A methionine sits on a helix of our target, with binder side chains gathered around it and loops extending the site nearby. The target is the Activator of Hsp90 ATPase homologue 1/2-like C-terminal domain-containing protein from Actinomycetota, and its partner is a 65-residue minibinder. Every structure and binding verdict here comes from computation rather than experiment.

Target sequence: MSTTTDLVVTRIFDAPRELVYRAFVDPDQLAAWFGPVGFSVPRDSVDIEAKVGGHQRFTMVSDADPAQASPIDATFTEVVENELLVGEQDISAVSSVEGAVMRLRVEFHDEPGGKTRLVLTQGPYAPEIEPMAREGWASSFTKLDTLLA

Starting binder: SKRERLRELRKQLEIVMGAFGKNLARINYPQGEEDRELIRMLRERFKELMKQIKELEREIEEEEQ

Structure prediction before any mutation:
Amino acid sequence: MSTTTDLVVTRIFDAPRELVYRAFVDPDQLAAWFGPVGFSVPRDSVDIEAKVGGHQRFTMVSDADPAQASPIDATFTEVVENELLVGEQDISAVSSVEGAVMRLRVEFHDEPGGKTRLVLTQGPYAPEIEPMAREGWASSFTKLDTLLA
Amino acid sequence: SKRERLRELRKQLEIVMGAFGKNLARINYPQGEEDRELIRMLRERFKELMKQIKELEREIEEEEQ
């Protein structure tokens, strides 16, 4: 009966996994890179406690229309330093579906040459809209490349 | 110019991506035909914008080589 899927994105970054991991949990760094090109994260919106039961909160704002804001308020369910982040955001109120969550899993793997293979899993997504989410992450990761350079 | 047009297309993509993010719950858990029409509209607009952007980027790259 399910018509949803998980988005899986794999990307190589030219940086050790410790630095790539820190970009997701350091508030200054997250505010500097997160979001597709054309979006920004105000530093004062960022509040992160990277431990099980801690939260990752921030707001993504359109540069073209700052009134368009997308708040993120997730709870970490798994944290393994430099290796794994898993979080959930309760979307039941806005979806009108009890128990509905958006889940994000980020794995950080060593690659030869001091690089990182990042594997991101996010869902659920309707299959017909998954390409939009994939493009959003691809765009965001171009900014992460710049941060890590 | 082609670069000015590319900048304008990217602004339009930002609007579509903003609408996607703002409506993610409705998109993932549609509650009727209104939600399904939102999904169709965003998907079709996104596809058209990506096509135009990629073609324009290719044209610019060819001219600069």

The starting binder is our first running best. Each variant adds one mutation to the running best and replaces it only if predicted to bind better.

Problem: Does Leu24 to Val undermine what the starting binder does well?

Solution: No, it is predicted to keep pace, so Leu24 stays. On the binder's first helix, leucine rests against the target's Met102 and Tyr125, while the shorter valine only grazes Met102. That extra reach seems to matter little.

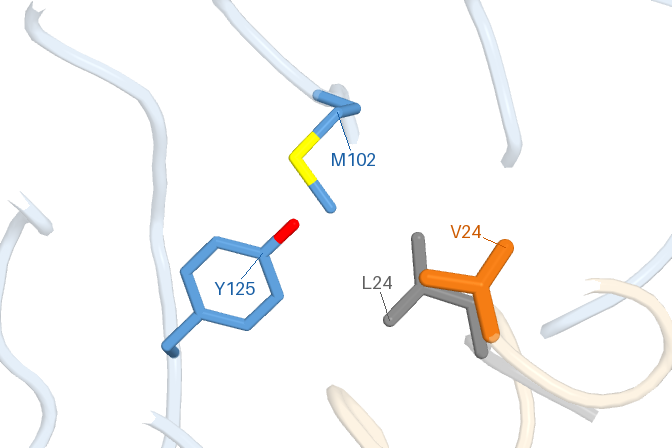
Leu24 to Val, with the old side chain gray, the new one orange, and the target's Met102 and Tyr125 blue. The close-ups each come from a single predicted structure, whose polar contacts are dashed; the description keeps to bonds found in a majority of the models.

Problem: Would Arg43 to Val make a stronger or a weaker candidate?

Solution: Stronger, the prediction says, and it becomes the running best. Both side chains meet the target's Glu128 from the second helix, while binder Met17 loses touch with target Phe39. These contacts don't explain the gain.

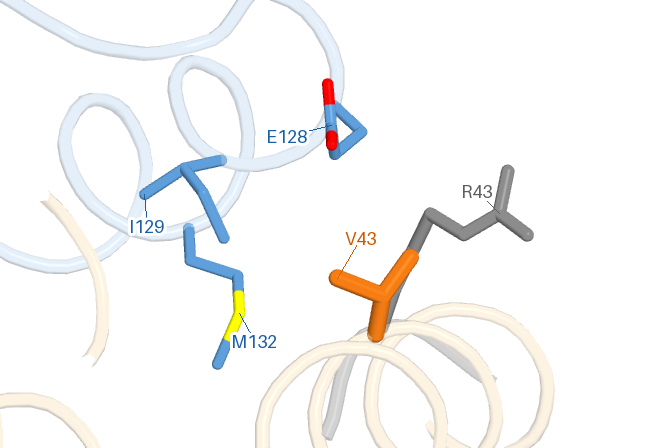
Arg43 to Val beside the target's Glu128, Ile129 and Met132.

Problem: Is the Leu42 to Phe variant a better binder than the running best?

Solution: No, it is predicted to be poorer. Either residue lies against the target's Met132, and binder Tyr29 and Ile39 even add contacts. An aromatic ring may be too bulky for this spot on the second helix.

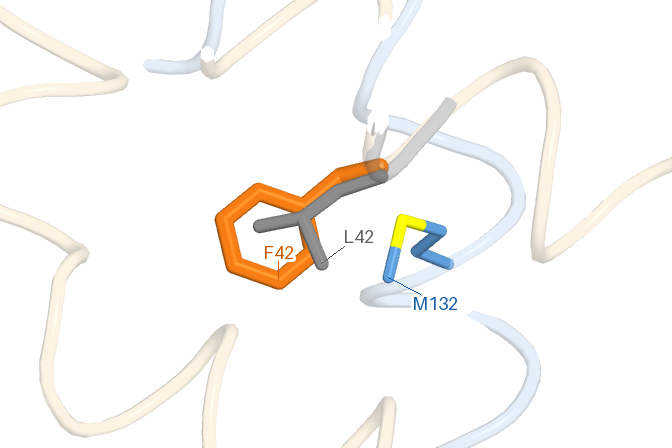
Leu42 to Phe beside the target's Met132.

Problem: Can Gln31 to Leu out-bind the running best?

Solution: No, its predicted binding falls short. From the binder's loop, glutamine hydrogen-bonds to the backbone of target Ser95. Leucine's side chain cannot, and leans on target Ser96 instead, perhaps a poor trade in polar surroundings.

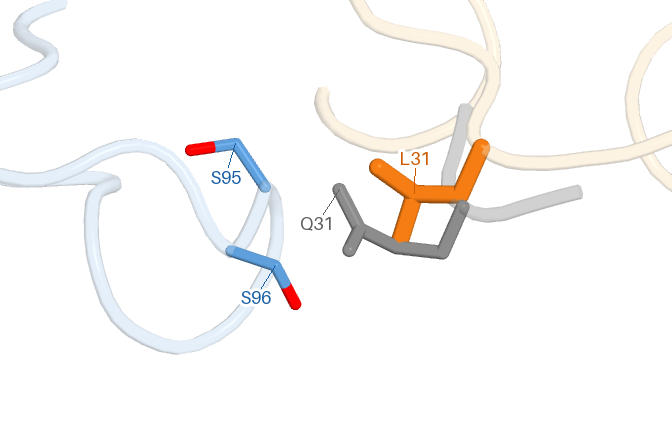
Gln31 to Leu with the target's Ser95 and Ser96.

Problem: Is binding gained or reduced with Gln31 to Tyr?

Solution: Reduced, as modelled. Yet tyrosine hydrogen-bonds to the target backbone at Ser95, Ser96 and Val97 and presses against both serines. The contacts alone don't account for this; the loop may prefer a slimmer, flexible polar residue.

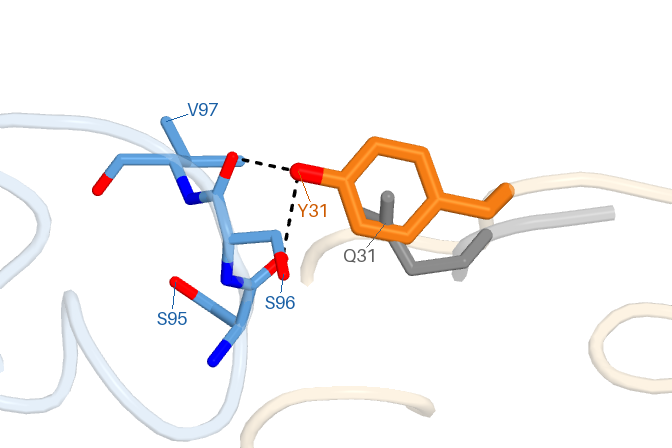
Gln31 to Tyr with the target's Ser95, Ser96 and Val97.

Problem: Would Phe20 to Ile count as an affinity-maturing mutation?

Solution: No, predicted affinity erodes sharply. Phenylalanine on the first helix nestles among the target's Ile129, Met132 and Ala133. With isoleucine, the binder cannot be placed reliably at all. This patch probably needs the broad ring as well as its hydrophobicity.

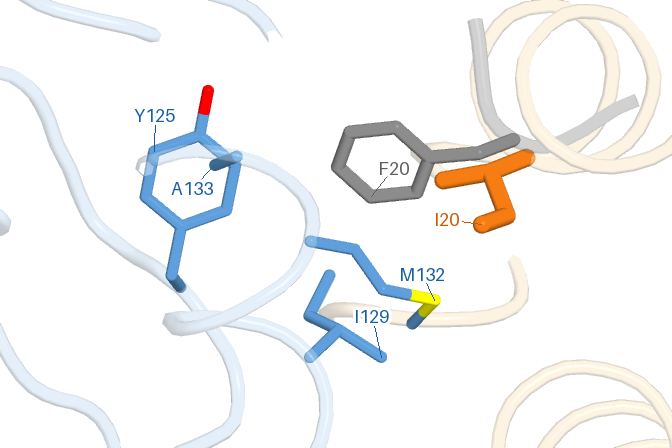
Phe20 to Ile among the target's Tyr125, Ile129, Met132 and Ala133.

Problem: Does Gly21 to Tyr undermine the running best?

Solution: No, it builds on it with a large predicted gain and is carried forward. Glycine, on the first helix, scarcely reaches the target's Ser70. Tyrosine settles against target Pro36, Phe39 and Met60, and binder Met17 regains Phe39. The ring likely covers a hydrophobic surface that glycine leaves bare.

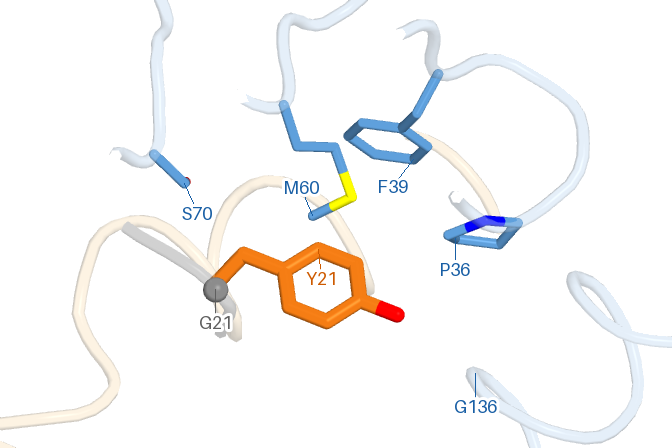
Gly21 to Tyr with the target's Pro36, Phe39, Met60 and Ser70.

Problem: Would Tyr21 to Glu give a stronger or a weaker candidate?

Solution: Far weaker, by prediction. Glutamate keeps the target's Met60 but gives up Pro36 and Phe39, while binder Glu14 and Met17 lose target Gly38 and Phe39, respectively. A charged group seems ill suited to these nonpolar neighbours.

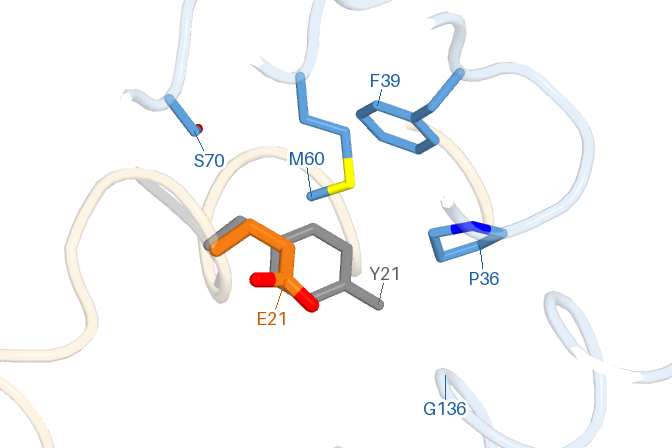
Tyr21 to Glu with the target's Pro36, Phe39 and Met60.

Problem: Is the Tyr29 to Phe variant a better binder?

Solution: No, the two are predicted to be on par, and Tyr29 stays. From the binder's loop, either ring contacts the target's Ile91, Ser95, Val97 and Ala100, suggesting that the hydroxyl adds little.

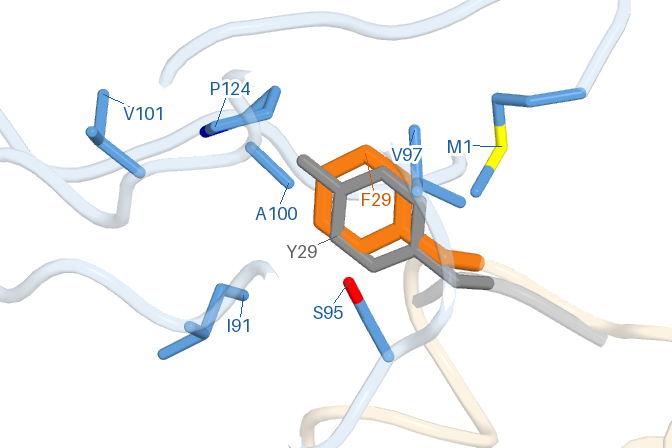
Tyr29 to Phe among the target's Ile91, Ser95, Val97 and Ala100.

Problem: Can Ile39 to Ala out-bind the running best?

Solution: Yes, it is predicted to, and it takes over. Isoleucine on the second helix touches the target's Ile129, whereas alanine makes no lasting contact. However, binder Leu24 gains target Tyr125, and binder Asn28 gains contact with Ile129 and a hydrogen bond to the backbone of target Ala126. Trimming one side chain may let others sit closer.

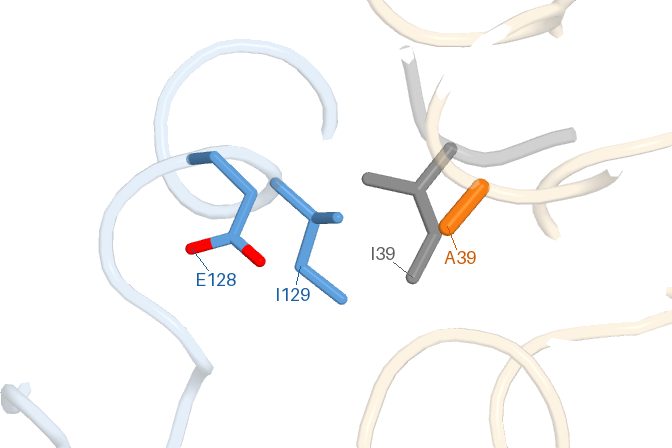
Ile39 to Ala near the target's Glu128 and Ile129.

Problem: Is binding gained or reduced with Asn28 to Gly?

Solution: Predicted binding is greatly reduced. At the end of the first helix, asparagine hydrogen-bonds to the target backbone at Pro124 and Ala126 and lies against Tyr125 and Ile129. Glycine merely brushes them. Losing that polar anchor apparently outweighs the contacts binder Tyr29 picks up.

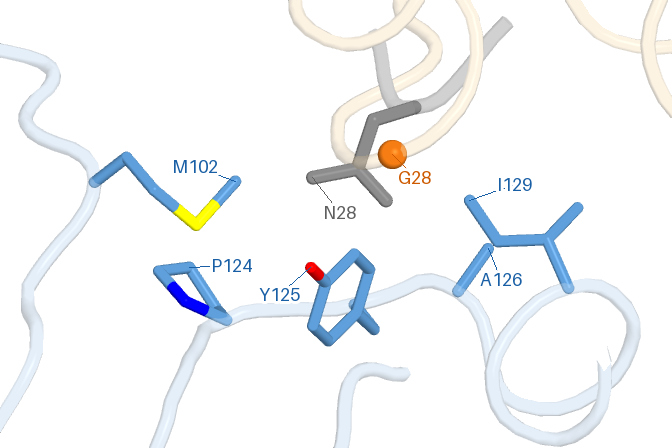
Asn28 to Gly with the target's Pro124, Tyr125, Ala126 and Ile129.

Problem: With Ala39 now in the binder, would Tyr21 to Glu mature affinity?

Solution: No, it erodes computed affinity. Again the target's Pro36 and Phe39 are lost and only Met60 remains, which supports the case for a ring here. Binder Tyr29 also trades target Val97 and Ala100 for Ser95.

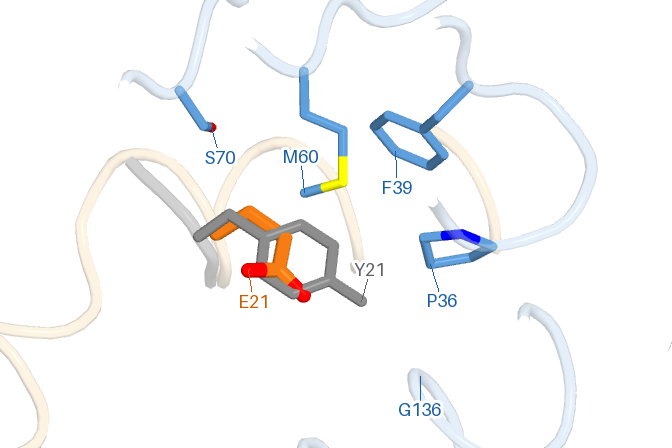
Tyr21 to Glu beside the target's Pro36, Phe39 and Met60.

Problem: Does Gln31 to Glu undermine the running best?

Solution: No, it keeps pace in the prediction, so Gln31 stays. Glutamine now rests on the target's Val97, while glutamate touches and hydrogen-bonds to Ser96. Similar size and polarity may explain the tolerance, even though binder Ala25 and Tyr29 shed contacts.

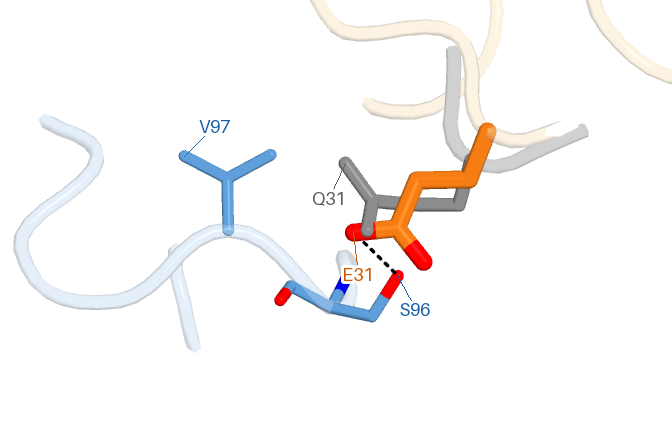
Gln31 to Glu with the target's Ser96 and Val97.

Problem: Would Leu42 to Tyr be a stronger or a weaker candidate?

Solution: Weaker, as modelled. Leucine by now only skims the target's Met132, and tyrosine meets it more fully, but binder Ala25 loses target Ile91. As with phenylalanine, the extra bulk may disturb how the binder sits.

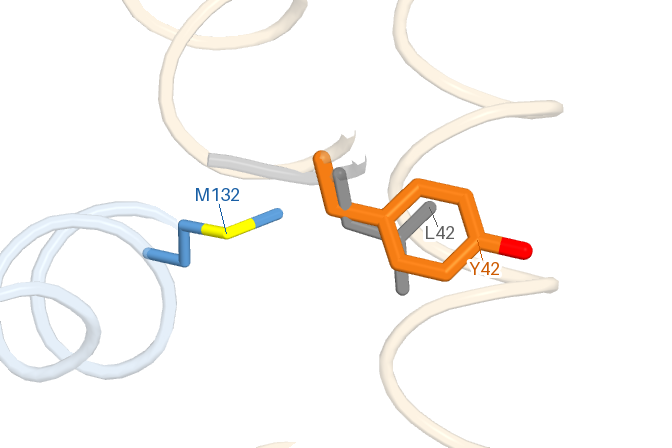
Leu42 to Tyr beside the target's Met132.

Problem: Does Gly18 to Thr make a better binder?

Solution: No, predicted binding is on par, and glycine stays. Threonine on the first helix turns glancing contacts with the target's Phe39 and Gln68 into closer ones, but apparently covers too little surface to matter.

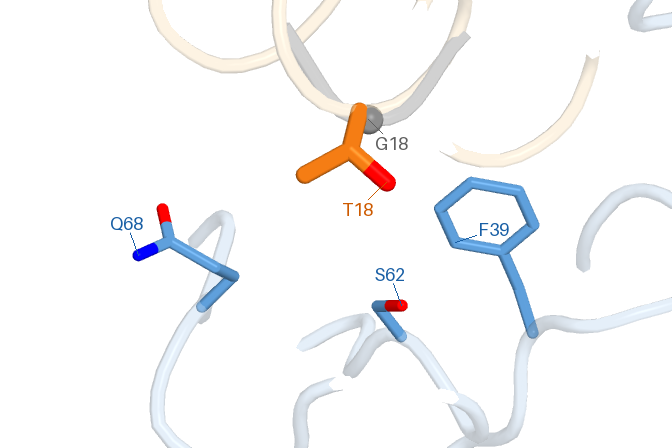
Gly18 to Thr with the target's Phe39, Ser62 and Gln68.

Problem: Can Lys22 to Tyr out-bind the running best?

Solution: No, the prediction is a tie, so lysine remains. On the first helix, lysine just grazes the target's Ser70, while tyrosine leans on Gln68. A ring probably has little to gain against this polar edge.

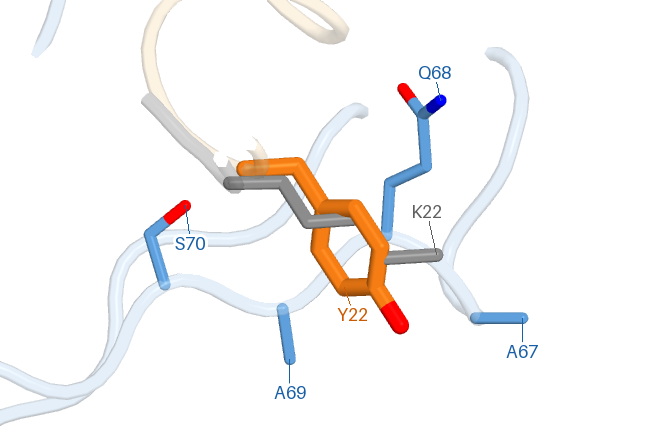
Lys22 to Tyr near the target's Gln68 and Ser70.

Problem: Is binding gained or reduced with Ile15 to Asn?

Solution: Neither; predicted binding is unchanged, and isoleucine stays. Neither residue holds a contact with the target from this first-helix position. Binder Met17 and Ala25 lose target Met132 and Ile91, respectively, at no evident cost.

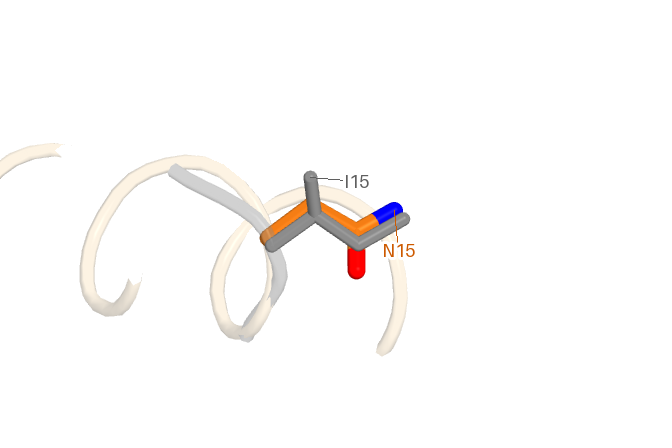
Ile15 to Asn, with no target residue close enough to draw.

The overall best design combines Arg43 to Val, Gly21 to Tyr and Ile39 to Ala. It is predicted to bind far better than the start, with a confidently modelled interface.

Final binder: SKRERLRELRKQLEIVMGAFYKNLARINYPQGEEDRELARMLVERFKELMKQIKELEREIEEEEQ

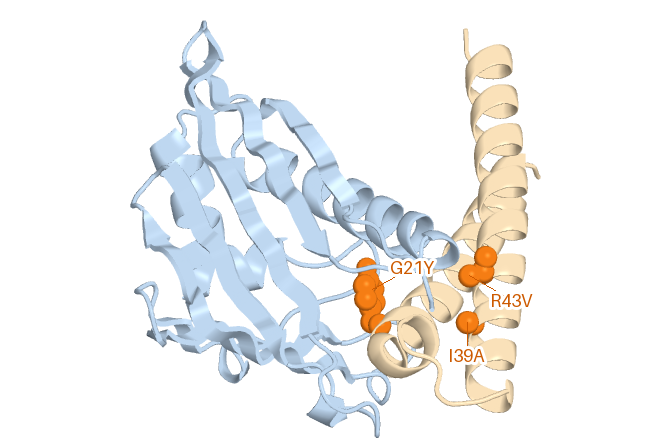
The final complex, with the target pale blue, the binder pale orange, and the mutated side chains Tyr21, Ala39 and Val43 as orange spheres.

So what does this target want? The predictions favor an interface carried by the binder's first helix: an aromatic ring at 20 against target Ile129, Met132 and Ala133, another at 21 against target Pro36, Phe39 and Met60, and an asparagine at 28 to hydrogen-bond to the target backbone. In the binder's loop, tyrosine and phenylalanine serve equally at 29, as do glutamine and glutamate at 31. On the second helix, they favor the smaller options: alanine at 39, leucine at 42 and valine at 43.

They argue against isoleucine at binder position 20, glycine or glutamate at 21, glycine at 28, leucine or tyrosine at 31, and aromatic rings at 42, even where those residues add contacts.